# Nanobody mutations at the interface with a dihydrodipicolinate reductase domain

The target was a bacterial dihydrodipicolinate reductase N-terminal domain-containing protein.

Target sequence: MKKNIVKIGLIGFGKTGKAVASVLLQNKNFSLKWVMKRSHTLENRNTAEYLGIDSDETGRIYSSETTPIAELLDSQPVDVIIDFSSGTGIYTYG

Starting nanobody, numbered sequentially along the chain: QVQLQESGGGLVQAGGSLRLSCAASGTISSLNIMGWYRQAPGKEREFVAAIGSGGGTAYADSVKGRFTISRDNAKNTVYLQMNSLKPEDTAVYYCAVLDISIRGLGALHYWGQGTQVTVSS

Computed backbone of the complex, before any changes:
Amino acid sequence: MKKNIVKIGLIGFGKTGKAVASVLLQNKNFSLKWVMKRSHTLENRNTAEYLGIDSDETGRIYSSETTPIAELLDSQPVDVIIDFSSGTGIYTYG
Amino acid sequence: QVQLQESGGGLVQAGGSLRLSCAASGTISSLNIMGWYRQAPGKEREFVAAIGSGGGTAYADSVKGRFTISRDNAKNTVYLQMNSLKPEDTAVYYCAVLDISIRGLGALHYWGQGTQVTVSS
């Protein structure tokens, strides 16, 4: 059966980013494919596991200093990018 | 286009309660996250609570156990029940909506005008 799941990439993992990630991981209509932040803190951690969310999602946290965004977009394509690292906070990929 | 109208702010004694409401009007997708932020004078705006259209919630540590976020999907309205209020909860509270569109526009972030909450000691 085909599900209409929206694949999401998240840029920024401060308090707002963590809150949004938590809400997304609790909703089966979303798949949080990756989180990207600038620093190396939490790099490679499973996002759901770190946030304490009971989820089978395998998405991990990446550092932009280790993984260029273009490489991540190629290997793990998403429908929507949510960006909390800029003043706009919103960005579309597709 | 989404317009947000907050209500329910005011002056309350420490230990008291307030209930904030925020109605979203206009076209909003079924995939959205509604929430509350607050900003005290001289401080940066900070996250308070969020709730997804599917019911999942997240709270800032400073408000867990005291504040409860809820929503009425039929009315596109989010509520924040604030109990055991402290003077440090004094701030302008902003409603926010993150509307996740699958039609190529991505997620859009909308903000309300804010409602003042003042907690006297």

All structures and mutational effects were predicted by computation, and none was measured experimentally.

## CDR3 and CDR2 against the target's hydrophobic face

In round 1, the predicted outcome of L98W and L105H for engagement of the target was a loss. Binder L98 in CDR3 had rested against target V20 and I82, whereas tryptophan met target F84 instead, perhaps because its ring could not fit the same space. H105 lost the backbone hydrogen bond from L105 to target T92 and only grazed the surface.

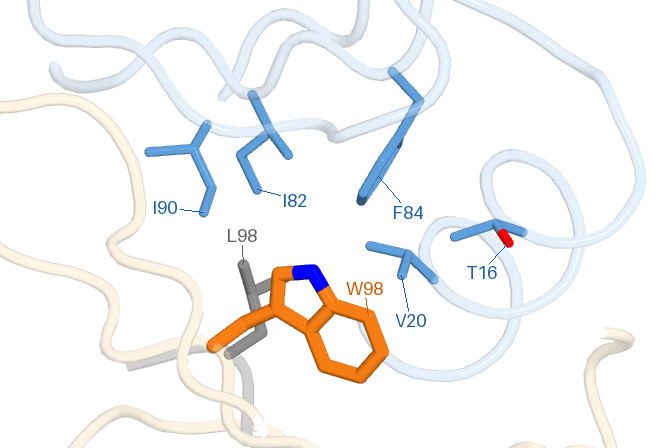
L98W near target V20, I82 and F84, with the old side chain gray, the new one orange and target residues blue. Dashes in these pictures mark polar contacts in a single prediction; the text goes by what most predictions agree on, which may be fewer bonds.

With S53Y and G56K included in round 2, the binder was predicted to fall far short of the parent sequence, the best design so far. These CDR2 positions had made only slight contact, S53 with target N27 and G56 with target V23 and Q26. The variant could not be placed reliably on the target, so crowding by the larger side chains remained a conjecture.

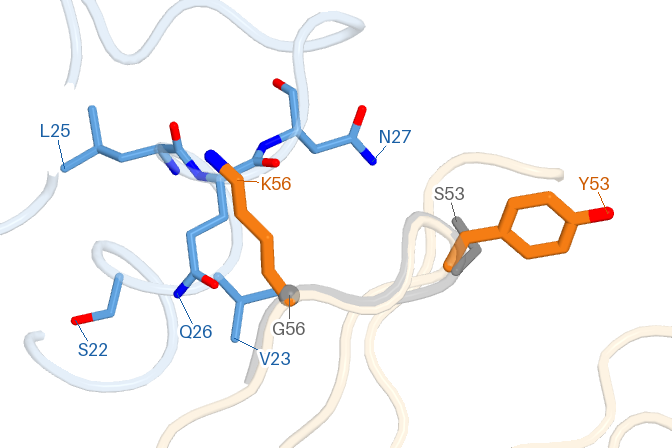
S53Y and G56K laid onto the parent's pose, near target S22, V23, Q26 and N27.

Round 3 altered the binder by G56L and I100F, and its predicted grip was greatly loosened. Binder I100 in CDR3 had lain against target F30, but again no dependable complex emerged to show what the new residues did. Both this variant and the previous one replaced G56, hinting that the position had little room.

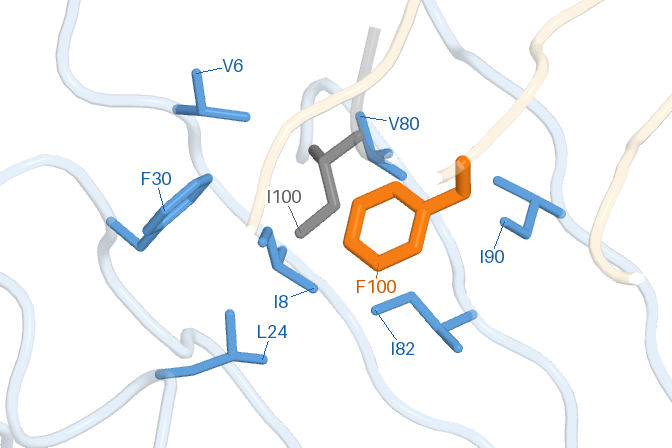
I100F among target V6, I8, L24, F30, V80 and I82.

## The CDR3 loop and its CDR1 and CDR2 neighbours

When L98I and G104Q were introduced in round 4, the verdict for predicted binding was essentially no change. Binder I98 kept target I82 and exchanged V20 for F84, while Q104 moved the faint contact at its position from target T92 to D79 and V80. The pose shifted: binder I100 reached target V80 and I82, and binder A107 formed a backbone hydrogen bond with target I81. Binder G106 lost its bond to target T92, possibly offsetting these gains.

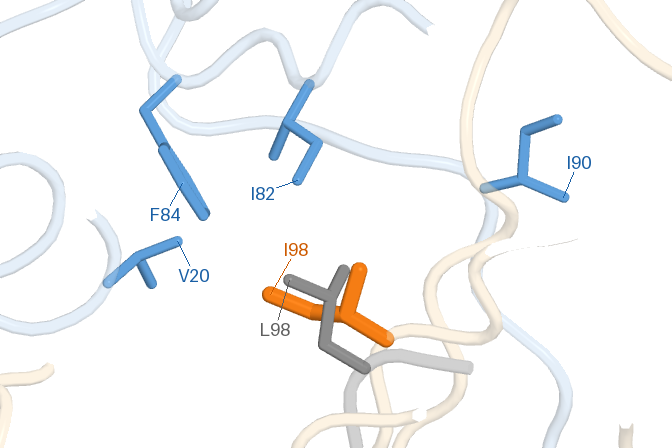
L98I beside target V20, I82, F84 and I90.

Two changes were made in round 5, L31Y and G104S, and computed binding stayed about the same. Tyrosine in CDR1 covered target N29 and F30, as leucine had. Binder S104 added a backbone hydrogen bond to target T92 and binder I100 gained target I82, yet these additions brought no evident benefit.

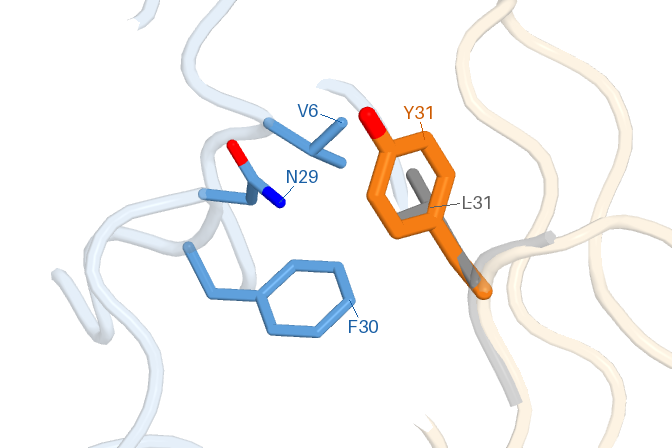
L31Y beside target V6, N29 and F30.

Predicted affinity after L105I and H109Y in round 6 stood about level with that of the parent sequence. Binder I105 preserved the bond to target T92, as a main-chain interaction can survive a side-chain swap. Binder Y109 retained the histidine's contact with target I90 and added F84. The starting design remained the parent sequence.

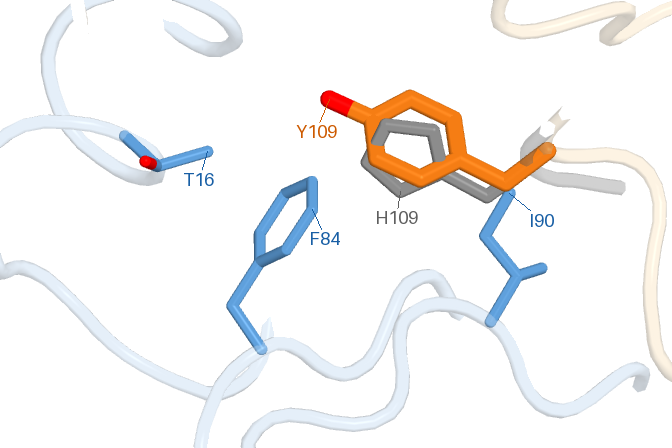
H109Y near target T16, F84 and I90.

In round 7, the predicted outcome of G54D and L105P was an improvement. Binder D54 in CDR2 settled against target N27, which glycine had only brushed. Binder positions 105 and 106 both lost their backbone bonds to target T92, and P105 merely skimmed target Y93, but binder I100 gained target V80 and I82. Proline restricts the backbone and may have favored a loop shape that seated I100 better. Both mutations were carried forward.

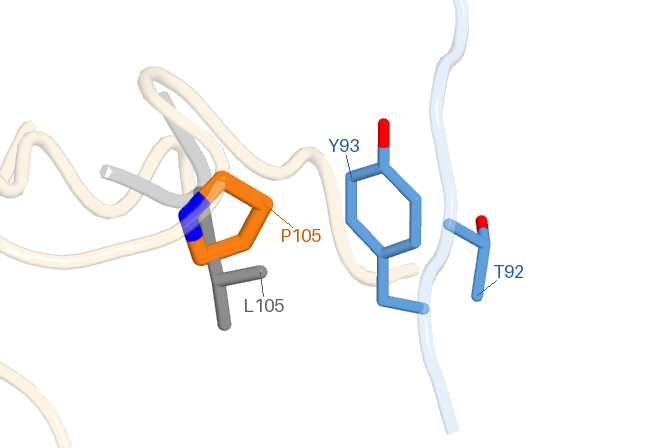
L105P near target T92 and Y93.

As long as L31D and I100F were present, in round 8, the binder was expected to underperform the new parent sequence. Binder D31 hydrogen-bonded to target N29 and still met F30. Binder F100 kept the isoleucine's partners and also reached target I8 and L24. The broader contacts did not explain the decline, although a charge beside target F30 or strain around the larger ring could have contributed.

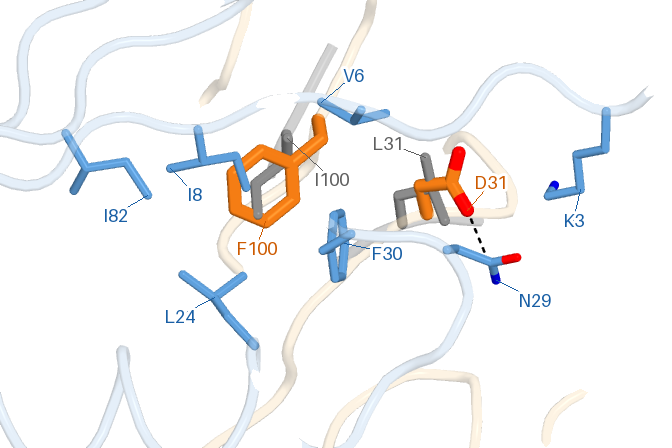
L31D and I100F among target I8, L24, N29, F30 and I82.

## CDR2 at the target helix, and the flanks of CDR3

Round 9 altered CDR2 by G56A and A58V, which loosened the predicted grip. Binder A56 pressed more closely on target Q26, and V58 extended the alanine's contact with target A19 to S22 and V23. Binder L98 regained target V20 and P105 bonded to target T92, but binder T57 lost its backbone hydrogen bond to target Q26. Added bulk on either side of T57 may have lifted its main chain away from the helix.

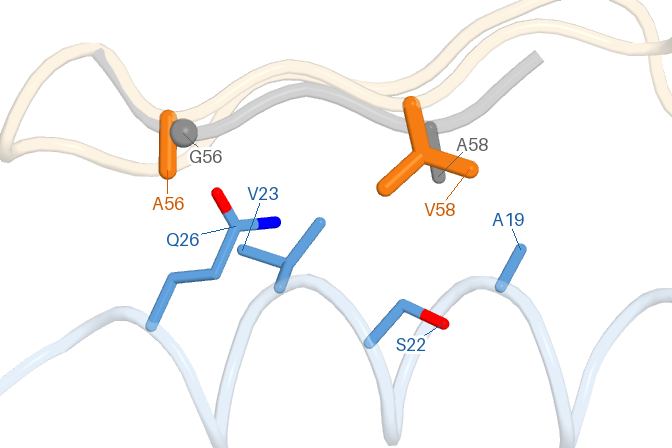
G56A and A58V along target A19, S22, V23 and Q26.

When L98F and A107G were introduced in round 10, the computed verdict was severe impairment. Like tryptophan earlier, binder F98 left target I82 for F84. Binder G107 lost the alanine's light contacts around target V80 to I82, and binder H109 lost target I90. A new hydrogen bond from framework Y37 to target T16 did not compensate. The aromatic ring may have fitted poorly, and glycine may have made the loop too flexible.

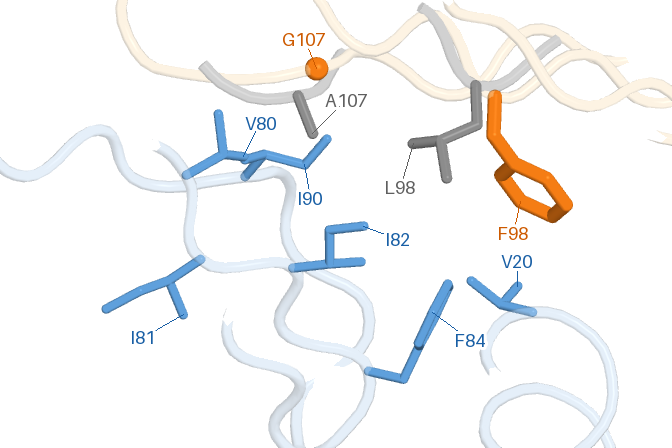
L98F and A107G near target V20, V80, I81, I82, F84 and I90.

Round 11 combined the reversion D54G with H109Y, and predicted binding was about unchanged. Binder G54 again scarcely reached target N27. Binder Y109 still lay against target F84 and I90 but lacked the hydrogen bonds that H109 made to target G89 and T92 in this parent, while binder L98 gained target V20. The result suggested that proline had mattered more than aspartate in round 7, although neither was tested alone.

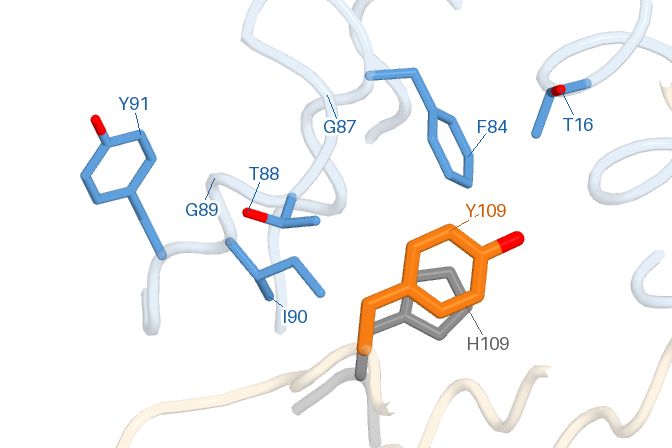
H109Y near target F84, G89 and I90.

## The loop at target N27 and the strand at target I81

Predicted affinity after S53D and G106S in round 12 stood above that of the parent sequence. Binder D53 turned a slight contact with target N27 into a hydrogen bond, a natural pairing of carboxylate and amide. Binder S106 touched target V80 and I81 only lightly, but its neighbours P105 and A107 both bonded backbone to backbone with target I81, and A107 also met I82. CDR3 thus appeared to pair with the target strand. Either site could have supplied the gain, and both mutations were kept.

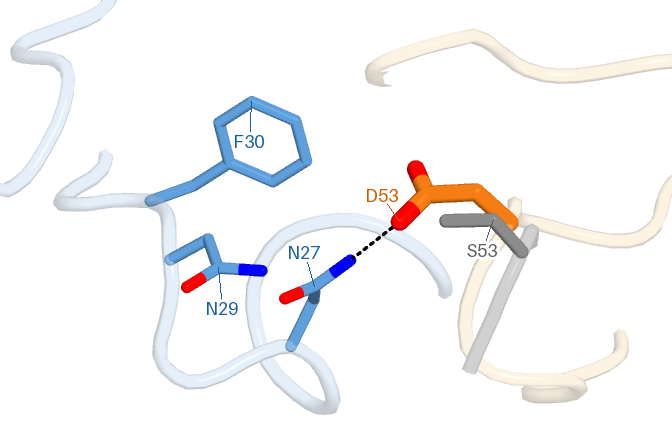
S53D near target N27, N29 and F30.

In round 13, the predicted outcome of L31A and Y110E was a large loss. Binder A31 still contacted target F30, and E110 grazed target Y93 where tyrosine had made no consistent contact. Although binder W111 gained target I90, binder I100 and A107 lost target I82, and binder I102 lost target V6. Y110 may have supported the shape of CDR3, or the smaller residue at 31 may have weakened the neighbouring hydrophobic cluster.

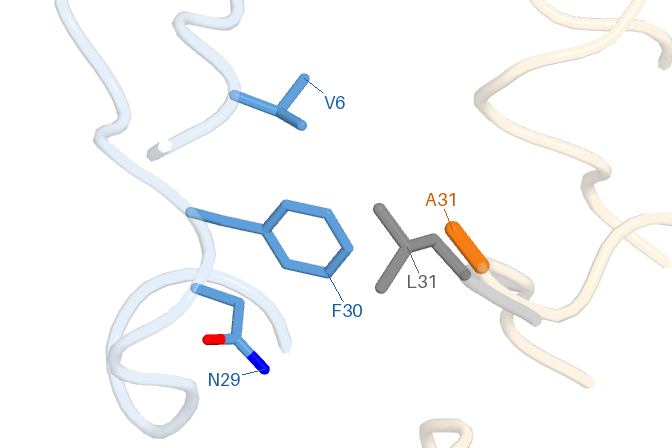
L31A beside target V6, N29 and F30.

With L98I and S101D included in round 14, the binder was predicted to outbind the parent sequence. Binder I98 again exchanged target V20 for F84 while holding I82, which both aromatic replacements had lost. Binder D101, like serine, only brushed target V80. Because L98I had been part of a neutral pair in round 4, the gain could have reflected D101 or the remodelled loop, and the contacts did not settle this. Both mutations were carried forward.

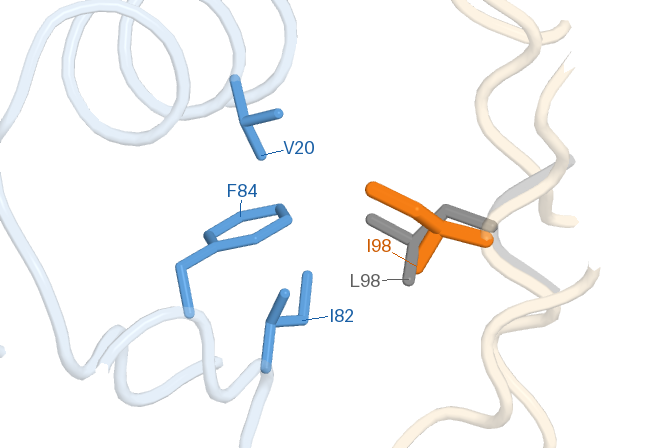
L98I beside target V20, I82 and F84.

Round 15 altered the binder by G52T and H109N, and its modelled grip was greatly loosened. Binder T52 in CDR2 came against target V23, which glycine had hardly reached, and both T52 and D54 gained hydrogen bonds to target N27. Binder N109, however, only skimmed target D83 and F84, whereas histidine had rested on F84. Since tyrosine had been tolerated here, loss of the ring was a plausible cause, though crowding at position 52 could not be excluded.

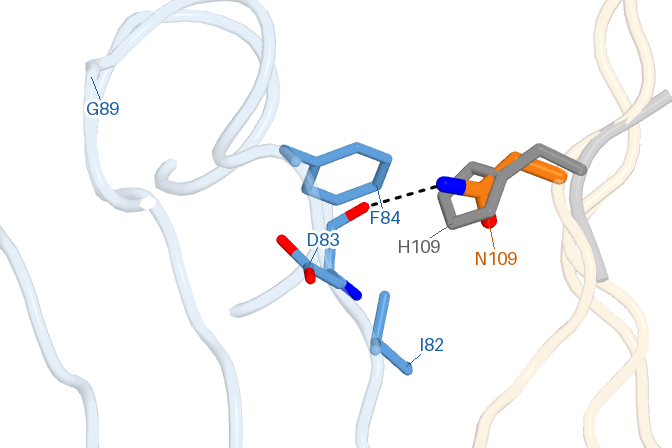
H109N near target I82, D83, F84 and G89.

When G56Y and P105L were introduced in round 16, the verdict for predicted binding was severe impairment. Binder L105 kept the backbone bond to target I81 and added side-chain contact with it. Binder Y56 leaned on target Q26, while binder D53 and T57 lost their hydrogen bonds to target N27 and Q26, respectively. The lost bonds pointed to CDR2, consistent with the other replacements of G56, although removing the proline may also have hurt.

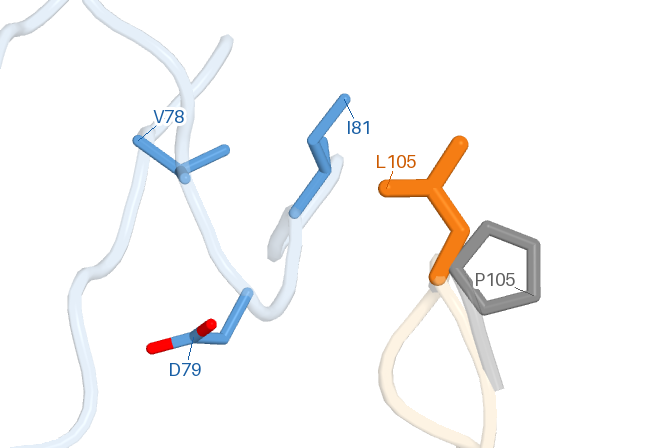
P105L near target V78, D79 and I81.

Two CDR2 changes were made in round 17, D53E and T57L, and computed binding remained about the same. The longer binder E53 hydrogen-bonded to target N29 as well as N27, and binder L31 regained target N29. Binder L57 preserved the backbone bond to target Q26, suggesting that the main chain mattered more than the side chain there. Neither mutation was retained.

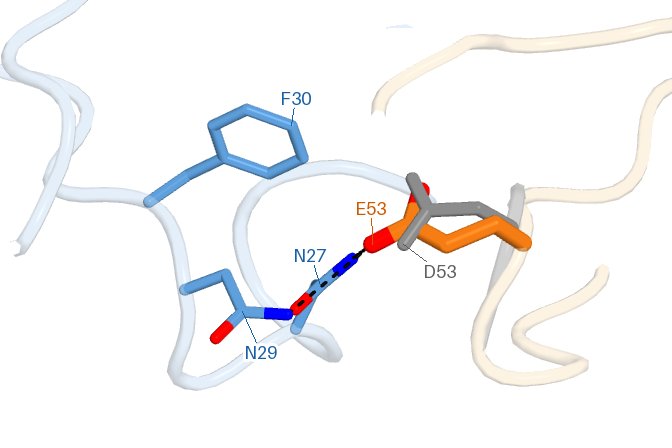
D53E near target N27, N29 and F30.

## The interface as a whole

The best design came from round 14 and carried S53D, G54D, L98I, S101D, L105P and G106S. It was predicted to bind far better than the starting nanobody, with a confidently modelled interface.

Final sequence: QVQLQESGGGLVQAGGSLRLSCAASGTISSLNIMGWYRQAPGKEREFVAAIGDDGGTAYADSVKGRFTISRDNAKNTVYLQMNSLKPEDTAVYYCAVIDIDIRGPSALHYWGQGTQVTVSS

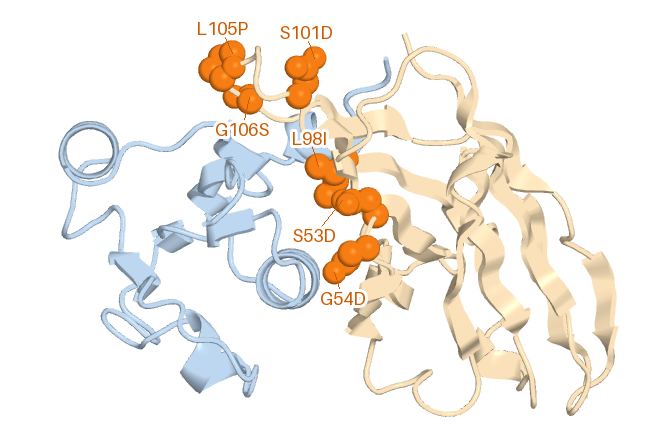
The final complex, with the target pale blue, the binder pale orange and side chains that differ from the start as orange spheres.

The predictions favored aliphatic CDR3 side chains on the target's hydrophobic face: I98 on target I82 and F84, I100 on target F30, V80 and I82, and I102 on target V6. They also favored backbone pairing of binder P105 and A107 with target I81, and a ring, histidine or tyrosine, at binder position 109 against target F84. In CDR1, leucine or tyrosine at 31 suited target F30. Binder I33, Y37 and F47, which were never varied, covered the target helix from T16 to L24.

In CDR2, the predictions favored an acidic residue at 53 bonding to target N27, and small residues, G56 and A58, flanking the backbone bond from position 57 to target Q26. They disfavored variants with any tested replacement of G56, aromatic residues at 98 or 100, aspartate or alanine at 31, or G52T, A58V, A107G, H109N or Y110E. Because mutations were always made in pairs, these preferences remained inferences, and additional contacts alone were a poor guide to predicted binding.